A nucleotide-binding cleft poses an awkward chemical problem. It is lined with lysines, arginines and glycine-rich loops suited to holding phosphates, and a binder must repay the cost of stripping water from any polar group it covers. Here the cleft belongs to uridylate kinase from Saccharomyces cerevisiae, and the binder is a helical miniprotein of 78 residues. All structures and binding outcomes below are computed, not measured.

Target sequence: MTAATTSQPAFSPDQVSVIFVLGGPGAGKGTQCEKLVKDYSFVHLSAGDLLRAEQGRAGSQYGELIKNCIKEGQIVPQEITLALLRNAISDNVKANKHKFLIDGFPRKMDQAISFERDIVESKFILFFDCPEDIMLERLLERGKTSGRSDDNIESIKKRFNTFKETSMPVIEYFETKSKVVRVRCDRSVEDVYKDVQDAIRDSL

Starting binder: MMTLEDFVKQAEESKYFPILEAINYLDDAQGDMLNLYDERKELGLNTPEWKKEYDEIFNKIFNLVEELTKKLEELEKQ

Each mutant is made from the current lead, the best binder so far. At first that is the starting design, which has no reliable predicted position on the kinase.

## Four aromatic residues

What happens when P18Y, in a binder loop, is combined with E21Y, G31Y and L34W in helix 2?

Result: The mutant comes out behind in the prediction. It adds considerable bulk while removing a proline and a negative charge, but neither design docks convincingly, so no single mutation can be blamed.

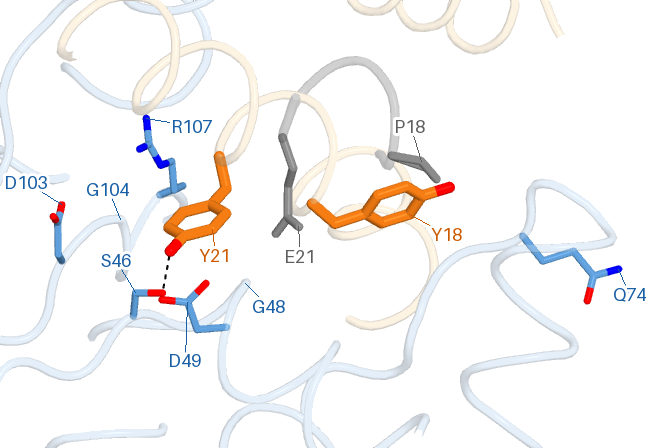
E21Y and P18Y near target D49, D103 and R107, with old side chains gray, new ones orange and target residues blue. The close-ups each come from a single predicted structure, whose polar contacts are dashed; some don't hold up in repeat predictions, and the text doesn't count them.

## Isoleucine at 39

How does E39I, which replaces an acid on helix 2 with a branched hydrocarbon, fare?

Result: It probably falls behind the start in the prediction. The binder's placement remains uncertain, leaving no contacts to explain why.

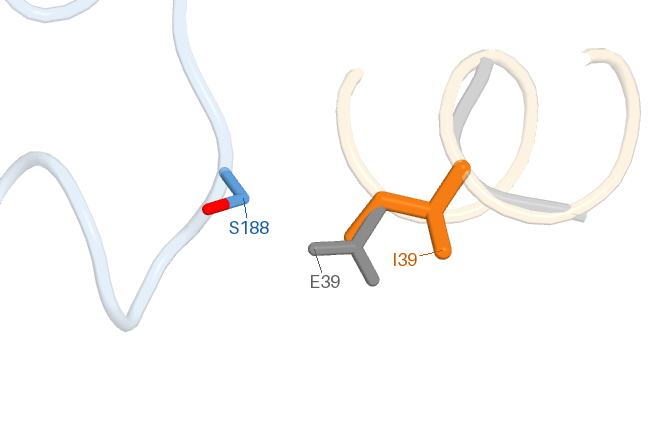
E39I beside target S188, with the old binder laid onto the new pose.

## Resizing side chains on two helices

What if D27E and G31L enlarge side chains on helix 2 while F58I and F62V shrink them on helix 3?

Result: The prediction puts this mutant behind. Losing two aromatic rings could cost packing, but that is a guess, given four simultaneous mutations and no dependable complex.

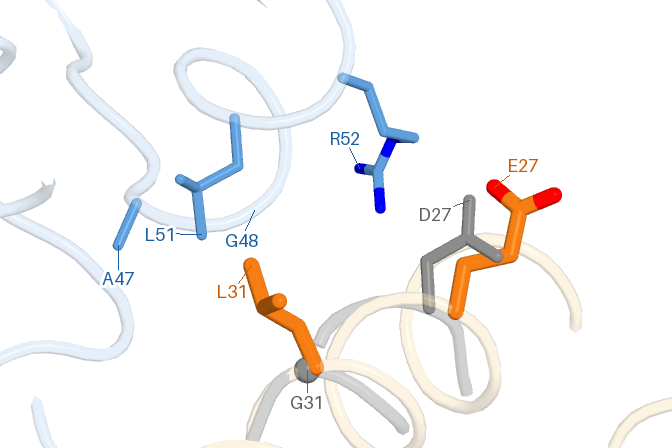
G31L and D27E near target A47, G48, L51 and R52, with the old binder superimposed on the new pose.

## Aspartate at 34

Does L34D, turning a helix 2 leucine into a short acid, make a difference?

Result: It comes out about level in the prediction. Neither version settles on the target, and the lead keeps its leucine.

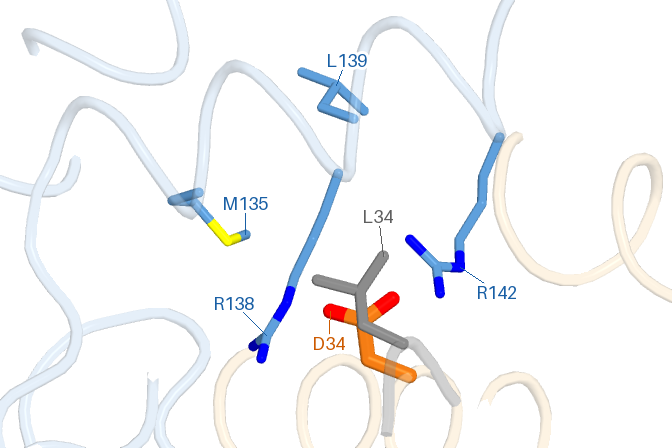
L34D among target M135, R138, L139 and R142.

## Methionine at 30

What does Q30M do on helix 2?

Result: This mutant probably comes out behind in the prediction. Methionine keeps roughly glutamine's reach without its polar amide, but the modelled complex is too uncertain to interpret.

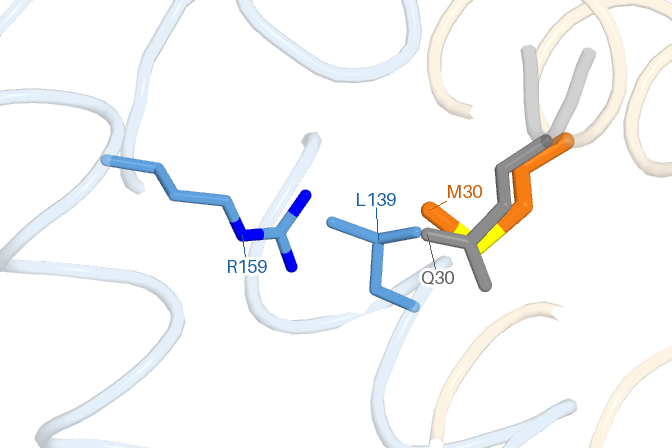
Q30M with target L139 and R159.

## Valine at 30

How about Q30V, a shorter, branched option at the same position?

Result: It too is probably behind in the prediction, again without a clear placement. Valine suits helices less well than glutamine, though that would not account for methionine's outcome.

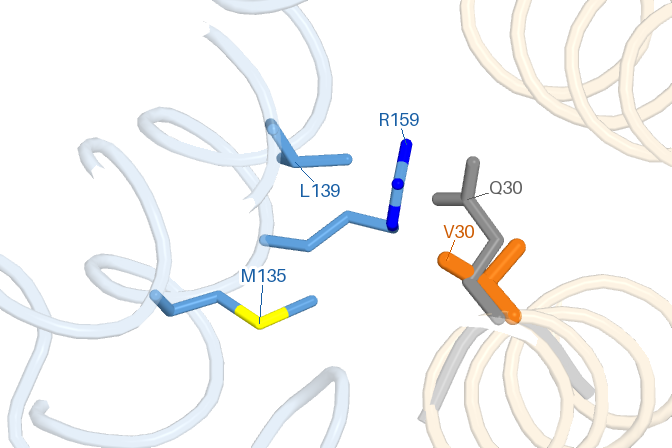
Q30V with target M135, L139 and R159.

## Serine at 62

What follows when F62S trades a helix 3 ring for a small polar group?

Result: In the prediction, serine probably lands behind. Lost hydrophobic surface is a plausible cause, but there are no trustworthy contacts to compare.

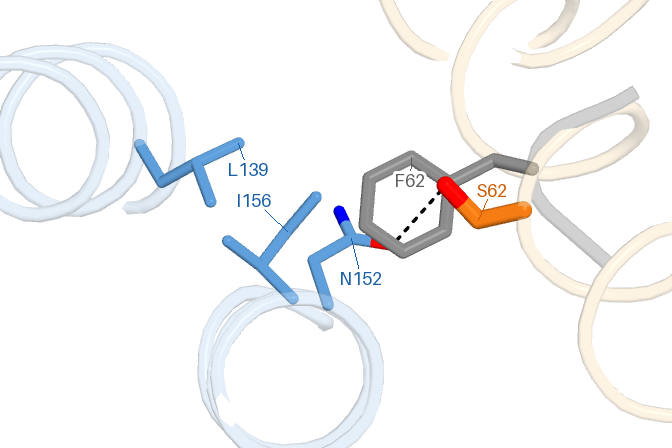
F62S near target L139, N152 and I156.

## Tyrosine at 31

How does G31Y behave on its own?

Result: The prediction probably favors the start, leaving the mutant behind. Tyrosine needs much more room on helix 2 than glycine, but with the docking unresolved, crowding is only a possibility.

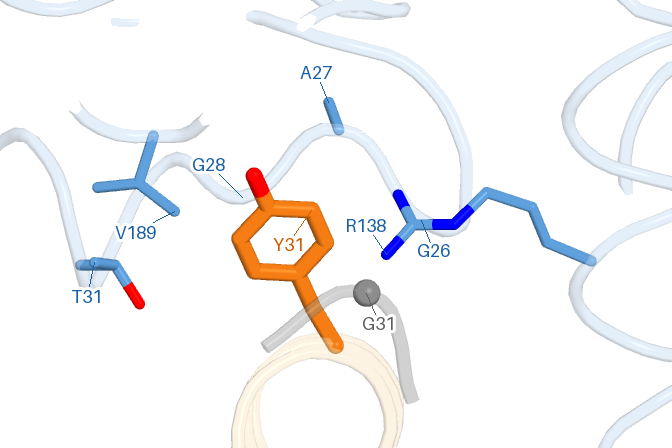
G31Y beside target G26, A27, G28 and T31.

## Arginine at 17

What is the effect of F17R, in the binder loop before helix 2?

Result: It likely finishes behind in the prediction. An added positive charge may be unwelcome near a basic cleft, although neither design is placed well enough to tell.

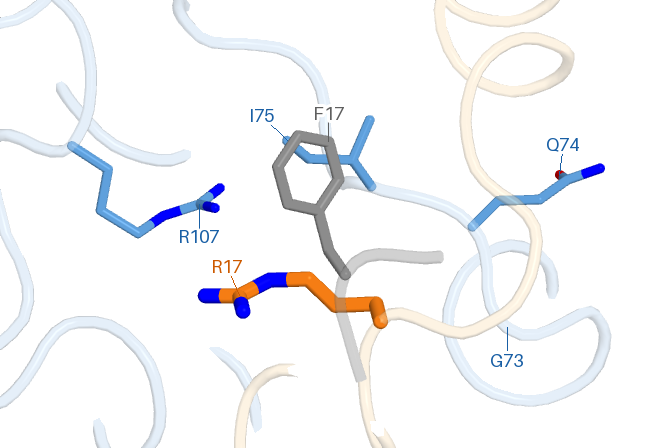
F17R near target Q74, I75 and R107, with the old binder overlaid on the new pose.

## Aspartate at 66

Does E66D, shortening a helix 3 acid by one carbon, matter?

Result: This one is probably behind in the prediction, so the start remains the current lead. Aspartate is a poorer helix former, but the ill-defined interface supplies no explanation.

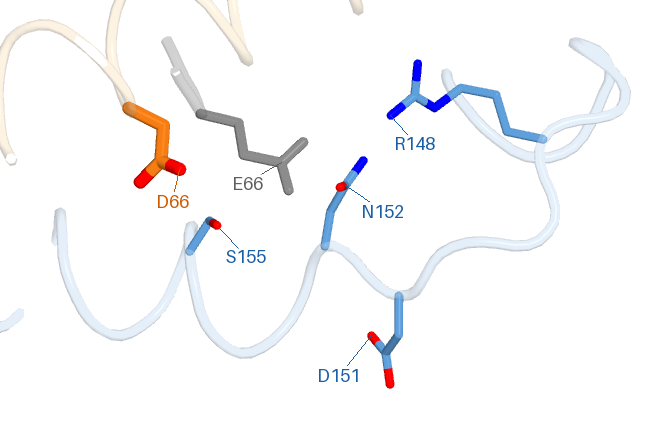
E66D with target R148, D151, N152 and S155.

## Tyrosine at 24

What happens when N24Y replaces a small amide on helix 2 with a phenol?

Result: The mutant comes out far ahead in the prediction and becomes the current lead. With asparagine, the binder has no dependable placement. Now its Y24 lies against target K29, G104 and R107 and hydrogen bonds to K29.

Lysine and arginine have hydrocarbon stems beneath their charged tips, and glycine leaves its backbone accessible. A flat ring can rest on all of these, which may be how it anchors the binder where a short amide cannot.

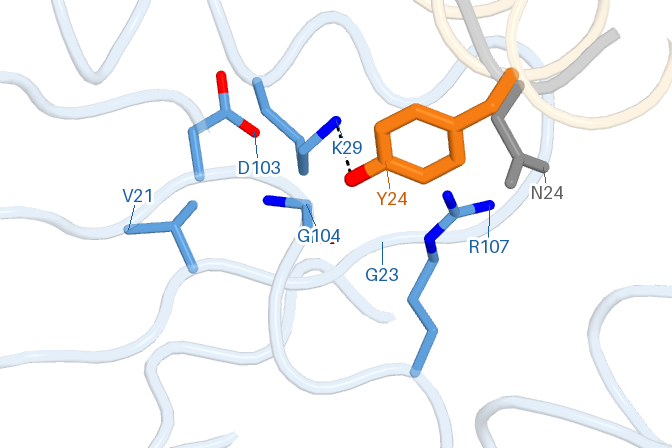
N24Y among target K29, D103, G104 and R107.

## Tyrosine at 13

With binder Y24 in place, what does E13Y do on helix 1?

Result: The two designs are roughly tied in the prediction, and the mutation is not kept. Glutamate only grazes target I75, whereas tyrosine rests against I75 and K108. Binder N59 also gains a hydrogen bond to the backbone of target S146.

However, binder L34 loses its contact with target L139, binder Y37 loses its hydrogen bond to target R142, and binder K51 brings a like charge near that arginine. The gains and losses appear to cancel.

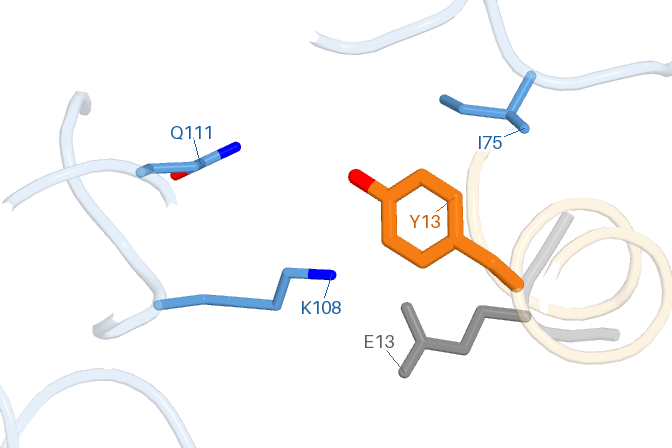
E13Y near target I75, K108 and Q111.

## Leucine at 35

How does helix 2 take N35L, which roughly preserves size but removes polarity?

Result: It drops far behind in the prediction. Binder N35 hydrogen bonds to target T31 and sits against T31 and V189; with leucine, the complex is no longer well defined. Leucine's side chain cannot make that bond, suggesting that this spot needs a polar partner.

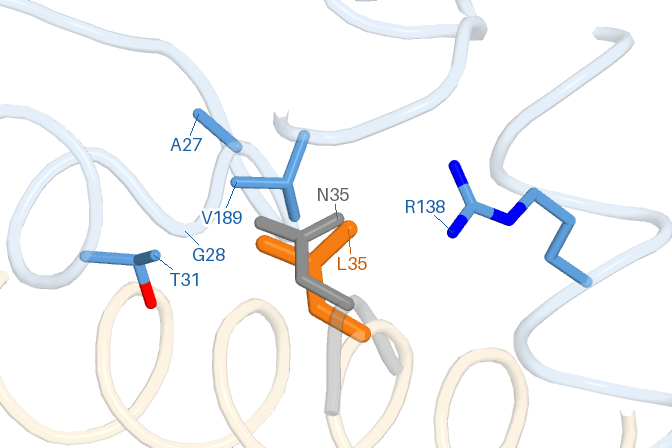
N35L beside target G28, T31 and V189.

## Tryptophan at 62

What does the larger ring of F62W do on helix 3?

Result: Tryptophan comes out behind in the prediction. Both rings touch target L139, G143, N152 and I156, but the binder shifts. Its L4 and F7 gain contact with target I113, and F7 also with target M109. Meanwhile, binder E21 loses its salt bridge to target R107, and binder S14 and I23 part from target I75 and R159, respectively. The extra bulk seems to be accommodated at the expense of distant contacts.

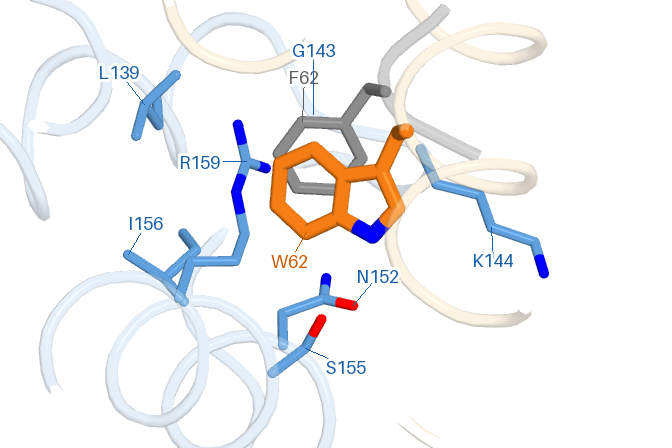
F62W among target L139, G143, N152 and I156.

## Positions 31, 34, 39 and 66

What comes of combining G31H, L34W and E39L on helix 2 with E66T on helix 3?

Result: The prediction leaves this mutant far behind, with no settled position. In the current lead, G31 just brushes target G26 and G28, and binder L34 lies against target R138, L139 and R142. Binder E39 meets target V189, while binder E66 meets target N152 and S155. Histidine and tryptophan may crowd the cleft, and losing two acids may also hurt, but these effects cannot be separated.

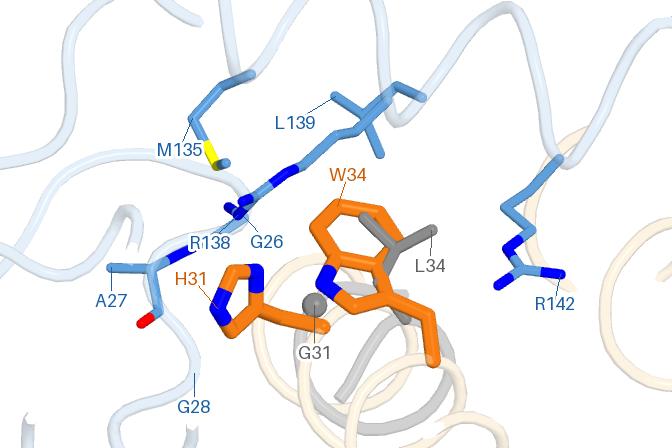
L34W and G31H near target G26, G28, R138, L139 and R142.

## Mutations on all three helices

How do E13Y on helix 1, L20E and Q30L on helix 2, and N59K on helix 3 fare together?

Result: They come out ahead in the prediction, and all four enter the current lead. Binder E13 lightly touched target I75, as binder L20 did target R107 and T162; neither replacement holds a steady contact. Binder L30 keeps glutamine's contact with target L139, and binder K59 keeps target G143 but loses T145. The binder also shifts, bringing its P18 onto target I70 and its T69 off target K158.

Leucine against leucine is a reasonable match, but other nonpolar residues at binder position 30 probably hurt the starting design. No single mutation can take the credit.

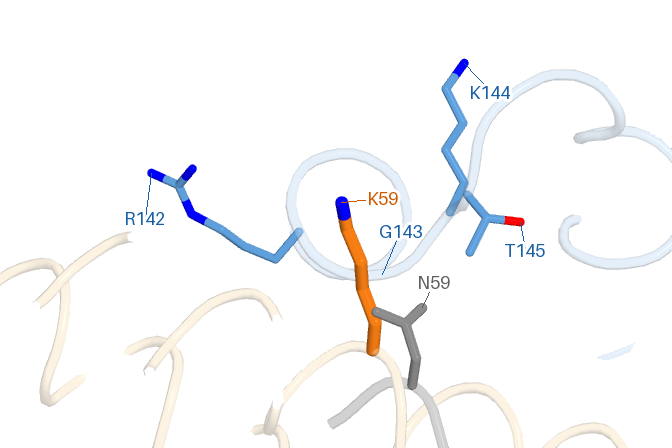
N59K beside target R142, G143, K144 and T145.

## Phenylalanine at 24

What happens when Y24F removes just the hydroxyl from this helix 2 ring?

Result: Phenylalanine finishes ahead in the prediction and is kept. It gives up tyrosine's hydrogen bonds to target K29, D103 and the G104 backbone, yet still nestles against K29, G104 and R107. Elsewhere, binder M2 reaches target G30, and binder E39 forms a salt bridge with target K35.

Both rings outrank asparagine, so aromatic packing appears to be what matters. The hydroxyl's bonds may not repay the cost of taking it out of water.

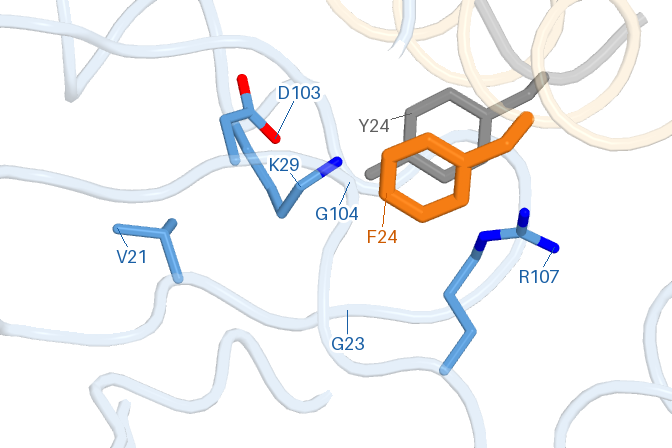
Y24F among target K29, D103, G104 and R107.

## What this target wants

The best design overall ranks far ahead of the start and has a confidently predicted interface. It carries E13Y, L20E, N24F, Q30L and N59K.

Final binder: MMTLEDFVKQAEYSKYFPIEEAIFYLDDALGDMLNLYDERKELGLNTPEWKKEYDEIFKKIFNLVEELTKKLEELEKQ

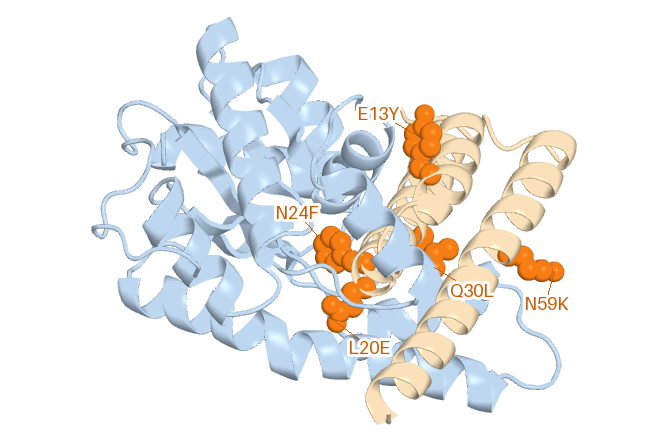
The final complex, with the target pale blue, the binder pale orange and side chains that differ from the start as orange spheres.

Above all, the predictions favor an aromatic ring at binder position 24, preferably phenylalanine, against target K29, G104 and R107. They also favor a hydrogen-bonding asparagine at 35, facing target T31, and phenylalanine at 62, on the patch around target L139 and I156.

Around these anchors, the model pairs binder acids with target bases: E21 with R107, D27 with R159, D28 with K29, D38 with R138 and E39 with K35. Binder D28 and D32 also hydrogen bond to the target backbone from G28 to T31, much as a phosphate might. These contacts are mostly untested individually, as is the packing of binder Y16, F17 and P18 around target L51 and R52.

The predictions argue against leucine at binder position 35 and tryptophan at 62, and, less firmly, against shrinking 62 or adding bulk at 31. They favor fitted rings surrounded by well-paired polar groups, and an extra contact or hydrogen bond does not guarantee better predicted binding.